The target is an AsnC/Lrp ligand binding domain-containing transcription regulator from the TACK group, possibly just one domain of it: MIYPLLSACVLIRTVHGRFEDVVSSFRNWKAVKRVFPTLGRYDVVVDLEVSDLKELSATVLRMGNFAGVVFSETLVEIQR

The starting binder is a 116-residue nanobody: QVQLQESGGGLVQPGGSLRLSCAASGDVSSIIIVGWYRQSPGKQRELVATIVGKRNTIHVYSVKGRFTISRENAKNAWYLQMNSLKPEDTGVYYCHAKTRSGRDSWGQGTQVTVSS

Predicted complex (target, then binder):
């Protein structure tokens, strides 16, 4: 049985002045359904759709390594 | 090569807390992803939480607000703080590490039982 796609929400904190570059860059990534800035504890919200946990981890690692990203927290729903 | 040792499992009542530890040895500088997985009787091993790099965490929704993965940088150790435990959290919990070269390492597992 092939498992369905995984949906995840990534909450990103950026250094001051970097959120616009993060949003504009991540908008073009294959796994990204949408990305938008926000106020509060986090600066950017990213909705992801990925095929498996390996792709999720690789995508989050790539996001975390992007210039200006300080930390992130991701919630994933694993469906049956 | 990386070796992982879990500890901290046990028997707790519903609503209780446990803190699992994963100590790494060997080529620890090569580790880029550490995760906690669990396996309940009769089910496949499933992701619980992952820390990617130093500051990027992933949690499955079912443990949101109850479990927190963290890292102790100076000790090459990772933790899973488990609060508000439920019977459905019962299972064997495994620490997993992925290295920069893509190799996976698993610990032996630690039993967590949530029961009256």
């Amino acid at each position: 049985m092939i498992y369905p796609l995984l949906s995840a929400c990534v909450l990103i904190r950026t250094v001051h002045g970097r959120f616009e570059d993060v949003v504009s860059s991540f908008r073009n990534w294959k796994a990204v359904k949408r990305v938008f800035p926000t106020l509060g504890r986090y600066d950017v919200v990213v909705d992801l759709e990925v095929s498996d946990l390996k792709e999720l981890s690789a995508t989050v690692l790539r996001m975390g390594n992007f210039a200006g990203v300080v930390f992130s927290e991701t919630l994933v729903e694993i469906q049956r | 090569q990386v070796q992982l040792q879990e500890s901290g499992g046990g028997l707790v009542q519903p609503g209780g807390s446990l803190r699992l530890s994963c100590a790494a040895s060997g080529d620890v500088s090569s580790i880029i992803i550490v995760g906690w997985y669990r396996q309940s009787p009769g089910k496949q091993r499933e992701l619980v939480a992952t820390i990617v790099g130093k500051r990027n965490t992933i949690h499955v929704y079912s443990v949101k607000g109850r479990f927190t993965i963290s890292r102790e940088n100076a000790k090459n150790a990772w933790y899973l703080q488990m609060n508000s435990l439920k019977p459905e959290d019962t299972g064997v919990y495994y620490c997993h590490a992925k290295t920069r070269s893509g190799r996976d390492s698993w610990g032996q597992g630690t039993q967590v039982t949530v029961s009256s």

The site pairs a target helix, carrying L53, L56, V60 and L61, with a target strand running from V70 to E77. Binder residues R55, T57 and H59 in CDR2, along with framework Y61, line up against that strand through backbone hydrogen bonds, much as an extra strand joins a β-sheet. Binder V52 and I58 rest against the helix.

Numbering runs sequentially along each chain, with no antibody scheme. Both chains have a K54 and a V60, so watch whose residue is meant. Every structure here is predicted, and every binding outcome is computed from those structures rather than measured. Each candidate is made from the current lead, initially the starting nanobody, and compared with it.

## Candidate 1: a proline and two rings

When V52→P + R55→F + I58→F is modeled, the complex is strongly destabilized. In the lead, binder V52 and I58 sit against the target helix around V60, and binder R55 lies on target F71. The variant has no reliable placement. Proline may distort CDR2, or the rings may crowd the interface, but the swaps cannot be judged separately.

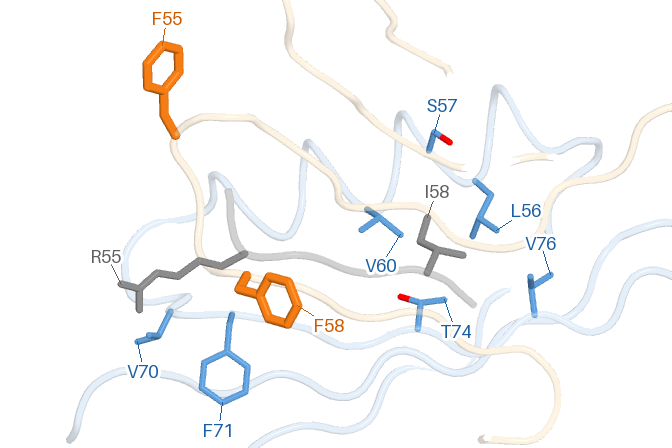
I58→F and R55→F overlaid on the lead's pose near target L56, V60 and F71, with old side chains gray, new ones orange and target residues blue. Here and below, any dashes link polar atoms that lie close in one sampled model; the text counts only contacts that most of the models share.

## Candidate 2: positions 55 and 98

So, R55→N + K98→E versus the current lead: the variant is predicted to bind much tighter. Binder N55 keeps the arginine's contact with target F71 and its backbone bond to target S72. In CDR3, K98 had no steady partner, whereas E98 forms a salt bridge with target K54. Binder Y61 also picks up target L75.

Offering a target lysine an opposite charge plausibly helps, though the two swaps share the credit. Both carry forward in the new lead.

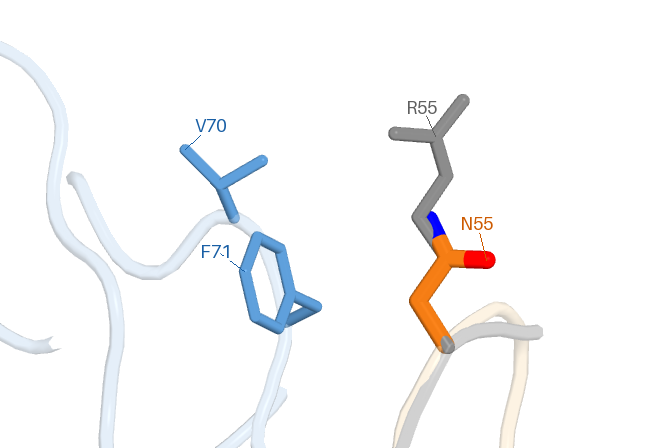
R55→N beside target V70 and F71.

## Candidate 3: two asparagines

According to the prediction, N55→A + N56→I binds far worse than the current lead. Binder N55 had been resting on target F71, with binder N56 hydrogen-bonding to target S72. Both amides give way to nonpolar groups, but the variant's pose is too uncertain to show which change matters.

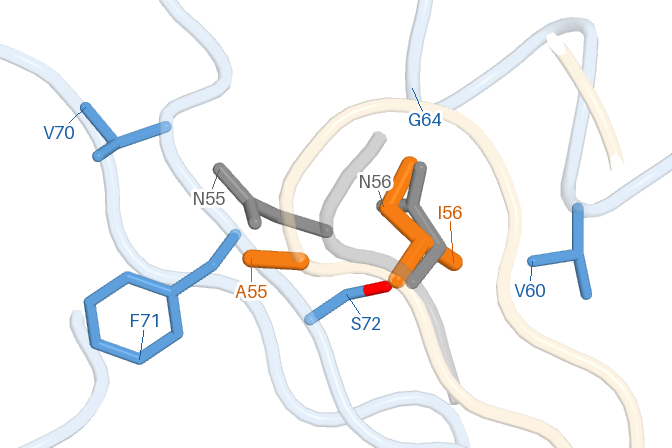
N56→I and N55→A with target V60, G64, F71 and S72.

## Candidate 4: lysine at 53

The G53→K variant is set against the current lead, and its predicted binding is far inferior. Binder G53 only grazes target L61, yet this swap alone leaves the nanobody without a dependable pose. Glycine fits tight spaces and allows backbone angles that other residues resist, and either property could matter here.

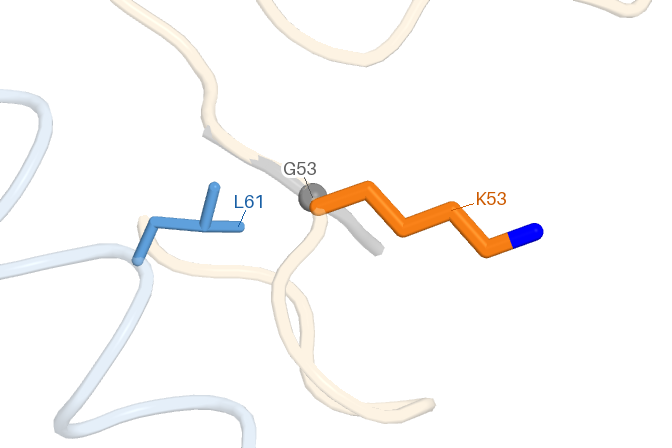
G53→K superimposed on the lead's pose next to target L61.

## Candidate 5: the middle of CDR2

Modeling N56→Y + T57→D + I58→N greatly destabilizes the complex. In the lead, binder N56 and T57 hydrogen-bond to the target strand, while binder I58 nestles among target L56, V60 and T74. No trustworthy arrangement emerges for the variant. A polar amide probably suits that largely hydrophobic patch poorly, although the other swaps may contribute.

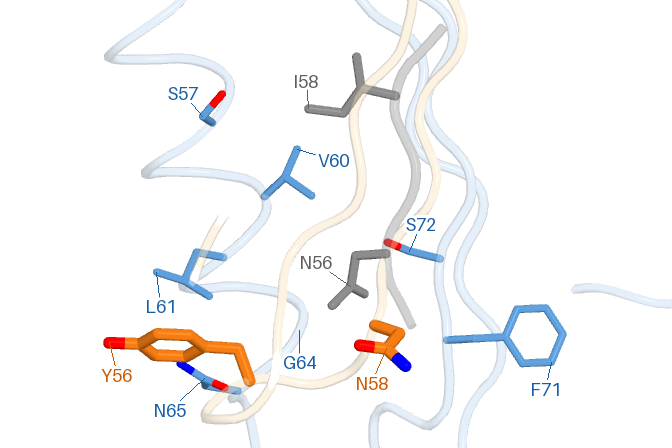
I58→N and N56→Y placed on the lead's pose near target V60, L61, F71 and S72.

## Candidate 6: a methyl and an isomer

Compared with the current lead, G53→A + I58→L is expected to bind much more weakly. Alanine adds just a methyl group near target L61, and leucine moves a branch in the side chain that meets target L56, V60 and T74. Even so, the binder can no longer be placed with confidence. Leucine is still hydrophobic, so the likelier issue is shape or backbone freedom at one or both positions.

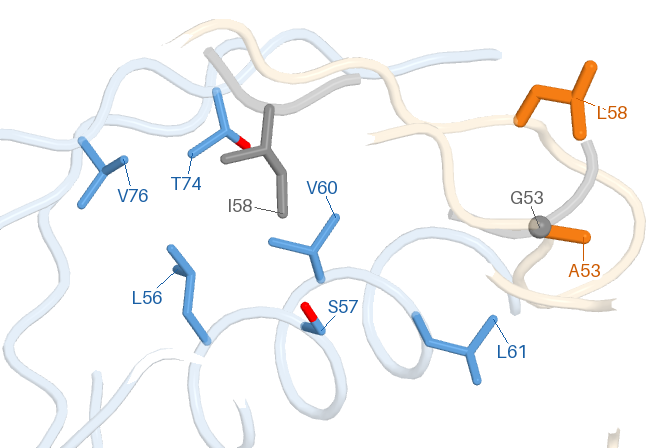
I58→L and G53→A overlaid on the lead's pose among target L56, V60, L61 and T74.

## Candidate 7: alanine at 56

The prediction has N56→A binding better than the current lead. Binder N56 gives up its hydrogen bonds to target S72, and alanine only brushes target V60 and S72. Next door, however, binder N55 gains a hydrogen bond to the backbone of target G64 and settles against target G64 and V70. Binder Y61 loses its contact with target L75.

The smaller residue seems to let its neighbor fit more closely, outweighing the lost bonds. A56 joins the lead.

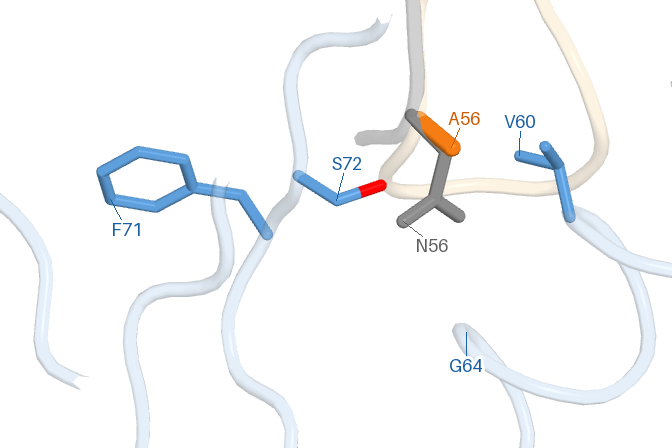
N56→A near target V60, G64, F71 and S72.

## Candidate 8: positions 53, 55 and 98

Set against the current lead, G53→Q + N55→K + E98→D shows far inferior computed binding. The swaps replace the glycine near target L61, remove an asparagine that now hydrogen-bonds to the backbone of target G64 and V70, and shorten the acid paired with target K54. There is no credible pose to inspect, though candidate 4 makes the glycine's loss a suspect.

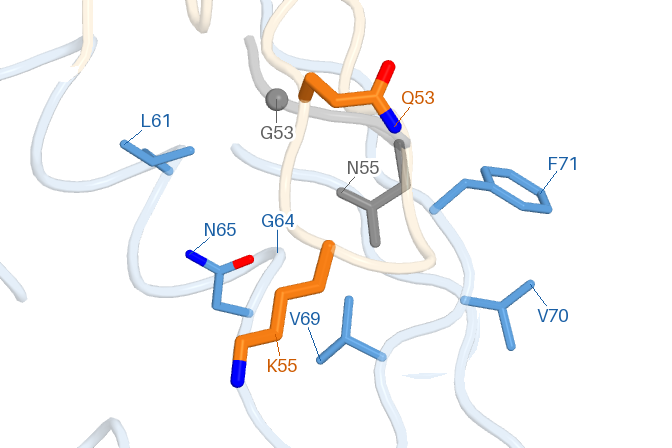
N55→K and G53→Q on the lead's pose, with target L61, G64, V70 and F71.

## Candidate 9: methionine and phenylalanine

When N55→M + G102→F is modeled, the complex is much less stable. Methionine cannot reproduce binder N55's side-chain hydrogen bonds to the target backbone, and phenylalanine adds a large ring where binder G102 skims target K54. Either could be responsible, since the variant's placement is unresolved.

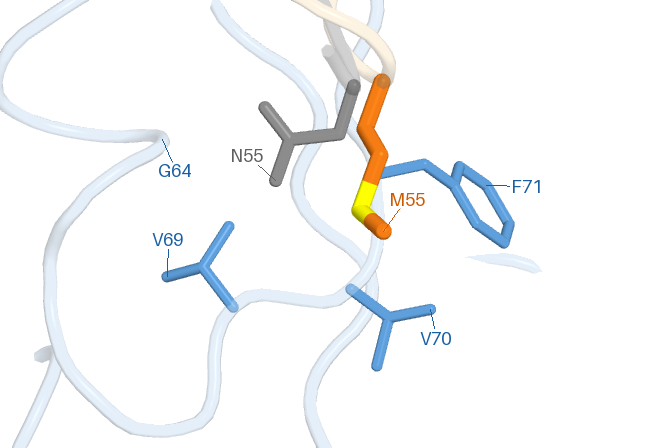
N55→M beside target G64, V69, V70 and F71.

## Candidate 10: CDR1 and position 54

So, I33→V + V34→S + K54→N on the binder versus the current lead: the variant is predicted to bind tighter. The swapped residues explain little directly. Position 33 grazes target S57 before and after, 34 has no steady contact in either form, and 54 loses a faint touch on target G64 and N65.

Elsewhere, binder Y37 now meets target L53, binder V52 reaches target S57, and binder E98 lies against target K54, while binder V60 loses target V76. This suggests a subtle reseating against the helix. All three swaps carry forward, with no way to single one out.

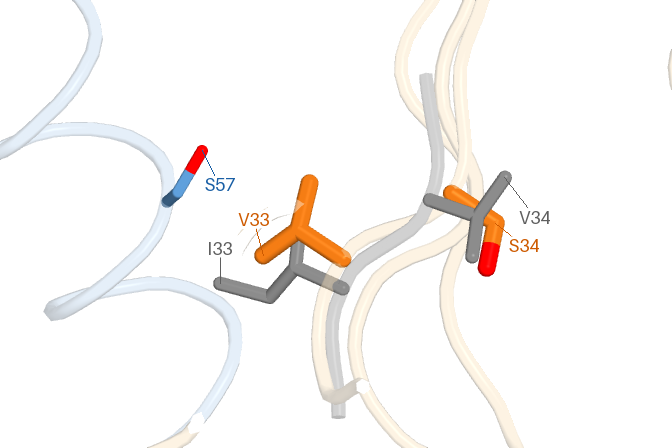
I33→V and V34→S with target S57.

## Candidate 11: positions 32, 56 and 98

According to the prediction, I32→V + A56→N + E98→K binds far worse than the current lead. Binder K98 loses the salt bridge to target K54. Binder N56 regains a hydrogen bond to target S72 and presses on target V60, but neighboring N55 lets go of target G64, reversing the trade in candidate 7. Binder Y37 also leaves target L53, and position 32 no longer grazes target L61. The restored N56 and K98 are the likeliest causes.

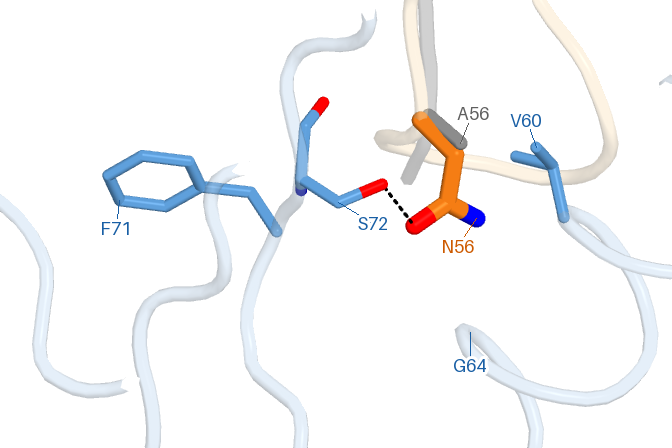
A56→N among target V60, G64, F71 and S72.

## Candidate 12: two charges and a ring

The A56→E + I58→R + G102→F variant is set against the current lead, and its modeled binding is far inferior. No firm pose is found. Arginine would bring a charge to the patch of target L56, V60 and T74, and glutamate adds bulk where alanine was favored. The ring at 102 might also disturb the hydrogen bond that binder G102's backbone now makes with target K54.

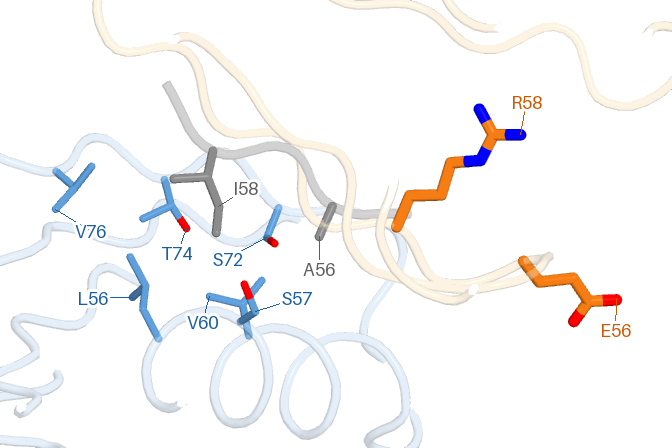
I58→R and A56→E superimposed on the lead's pose near target L56, V60, S72 and T74.

## Candidate 13: positions 57 and 98

With T57→N + E98→D, the modeled complex is destabilized. Binder N57 preserves the backbone bonds to target S72 and T74. Binder D98 still forms a salt bridge with target K54, but the shorter side chain no longer lies against it. That lost packing may be the cost, or asparagine may favor a strand shape less than threonine does.

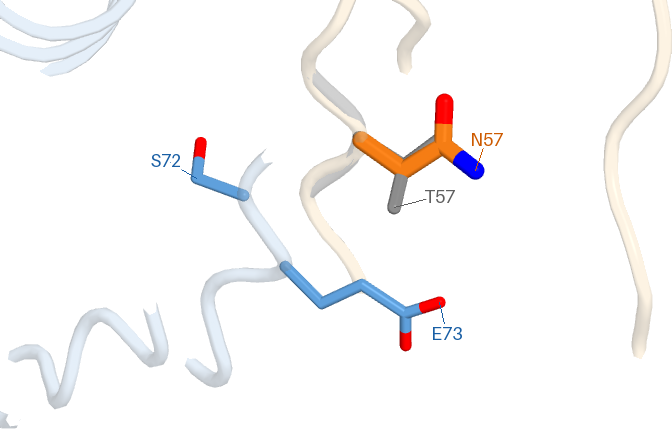
T57→N alongside target S72 and E73.

## Candidate 14: along the strand

Next is N55→L + I58→Q + H59→N, which is expected to bind much more weakly than the current lead. Leucine removes the amide that bonds to target G64 and V70, while glutamine puts an amide where isoleucine met target L56 and V60. Both look like mismatches in polarity. Binder H59 pairs with target T74 and V76 through its backbone, and without a reliable pose its swap is hard to assess.

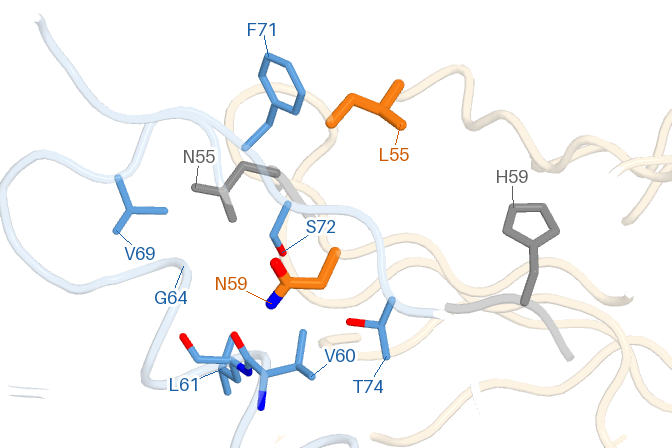
H59→N and N55→L laid over the lead's pose, with target G64, F71, S72 and T74.

## Candidate 15: tyrosine at 55

The prediction puts N55→Y far below the current lead. Tyrosine keeps the contact with target F71 and the backbone bond to target S72, but loses both the hydrogen bonds and the packing at target G64 and V70. As a lone swap, it gives direct evidence that strand pairing is only part of this position's job. The compact amide appears to fit the target backbone in a way the ring cannot.

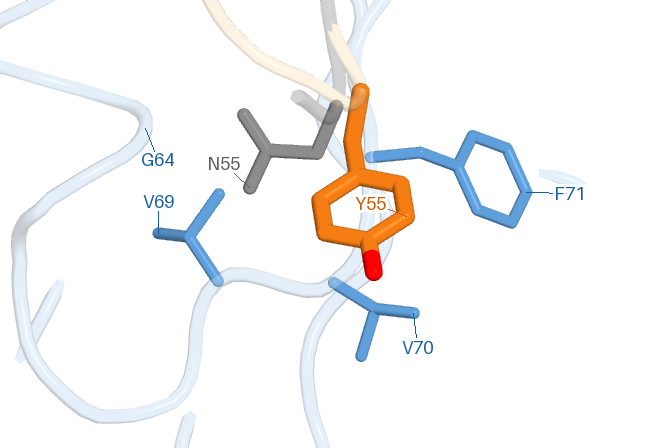
N55→Y near target G64, V69, V70 and F71.

## Candidate 16: positions 55, 56 and 103

Against the current lead, the computed binding of N55→G + A56→N + R103→E is far inferior. Binder G55 retains only a light touch on target S72, losing the hold on target G64, V70 and F71. Binder N56 contacts target V60 and hydrogen-bonds to target S72, apparently without making up the difference. Position 103 has no steady contact either way, which points toward the CDR2 swaps.

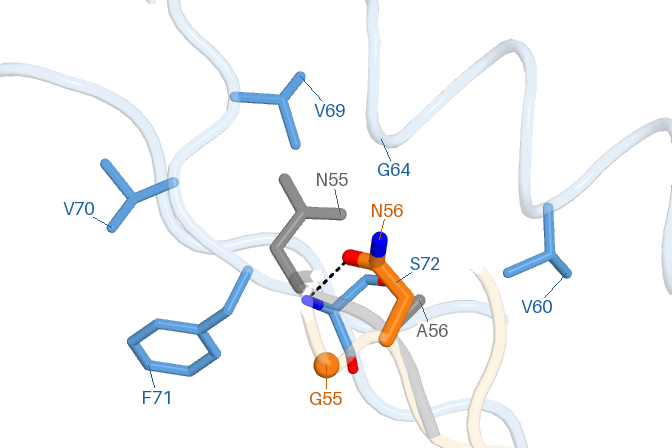
N55→G and A56→N with target V60, G64, V70, F71 and S72.

## Candidate 17: positions 52 and 98

When V52→I + E98→R is modeled, the complex is destabilized. Binder I52 covers target S57, V60 and L61, just as valine does. Binder R98 still lies against target K54 but cannot form a salt bridge with it, and that lysine also loses its bonds to binder G102 and D104. The charge reversal probably unsettles this whole cluster, although the swap at 52 is not tested alone.

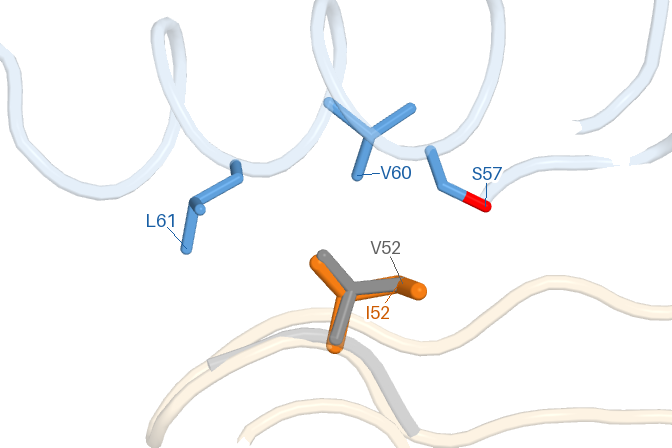
V52→I facing target S57, V60 and L61.

## Candidate 18: positions 58, 59 and 102

So, I58→T + H59→Y + G102→H versus the current lead: the variant is predicted to bind much more weakly. Threonine offers target L56 and V60 less hydrophobic surface, tyrosine enlarges a residue paired with the target strand, and histidine replaces the glycine bonded to target K54. The pose is too uncertain to separate these effects.

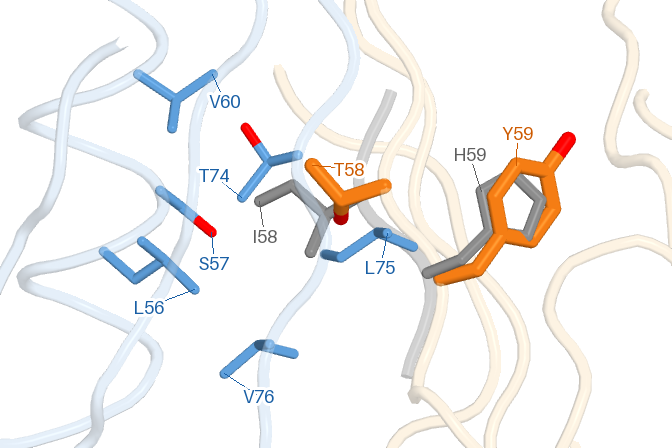
I58→T and H59→Y overlaid on the lead's pose near target L56, V60, T74 and V76.

## What this target wants

The best design is candidate 10, which is predicted to bind far better than the start and has a confidently modeled interface. It carries I33→V + V34→S + K54→N + R55→N + N56→A + K98→E.

Its sequence is: QVQLQESGGGLVQPGGSLRLSCAASGDVSSIIVSGWYRQSPGKQRELVATIVGNNATIHVYSVKGRFTISRENAKNAWYLQMNSLKPEDTGVYYCHAETRSGRDSWGQGTQVTVSS

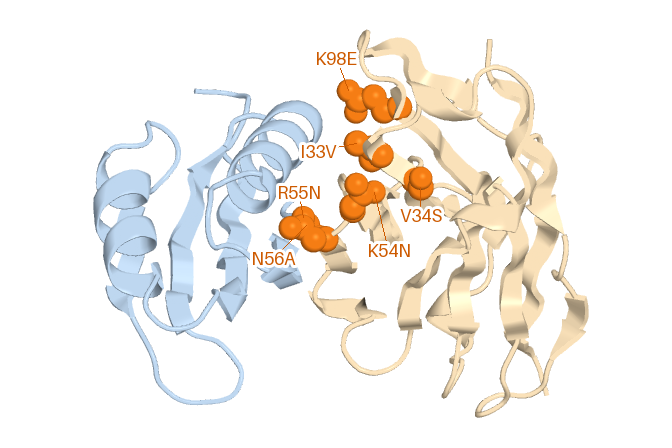
The final complex, with the target pale blue, the binder pale orange and side chains that differ from the start as orange spheres.

The predictions favor a binder that pairs with the target strand while covering the adjacent helix. Binder N55, T57, H59 and Y61 supply backbone bonds to target S72, T74 and V76. Binder V52 and I58 bring branched hydrophobic side chains to the helix around target V60, and framework Y37 and L47 cover target L53.

At binder position 55, they favor asparagine, whose amide reaches the backbone of target G64 and V70, with a small alanine beside it at 56. Opposite target K54, they favor negative charge: binder E98 and D104 form salt bridges, supported by the backbone of G102.

The clearest things to avoid, each tested alone, are lysine at binder 53, tyrosine at 55 and asparagine in place of alanine at 56. Predicted binding also falls in every candidate that replaces G53, I58 or G102, or that shortens E98 or reverses its charge. Most of those swaps come in groups, so their individual costs are uncertain, but the predictions favor keeping both glycines, the isoleucine and the glutamate.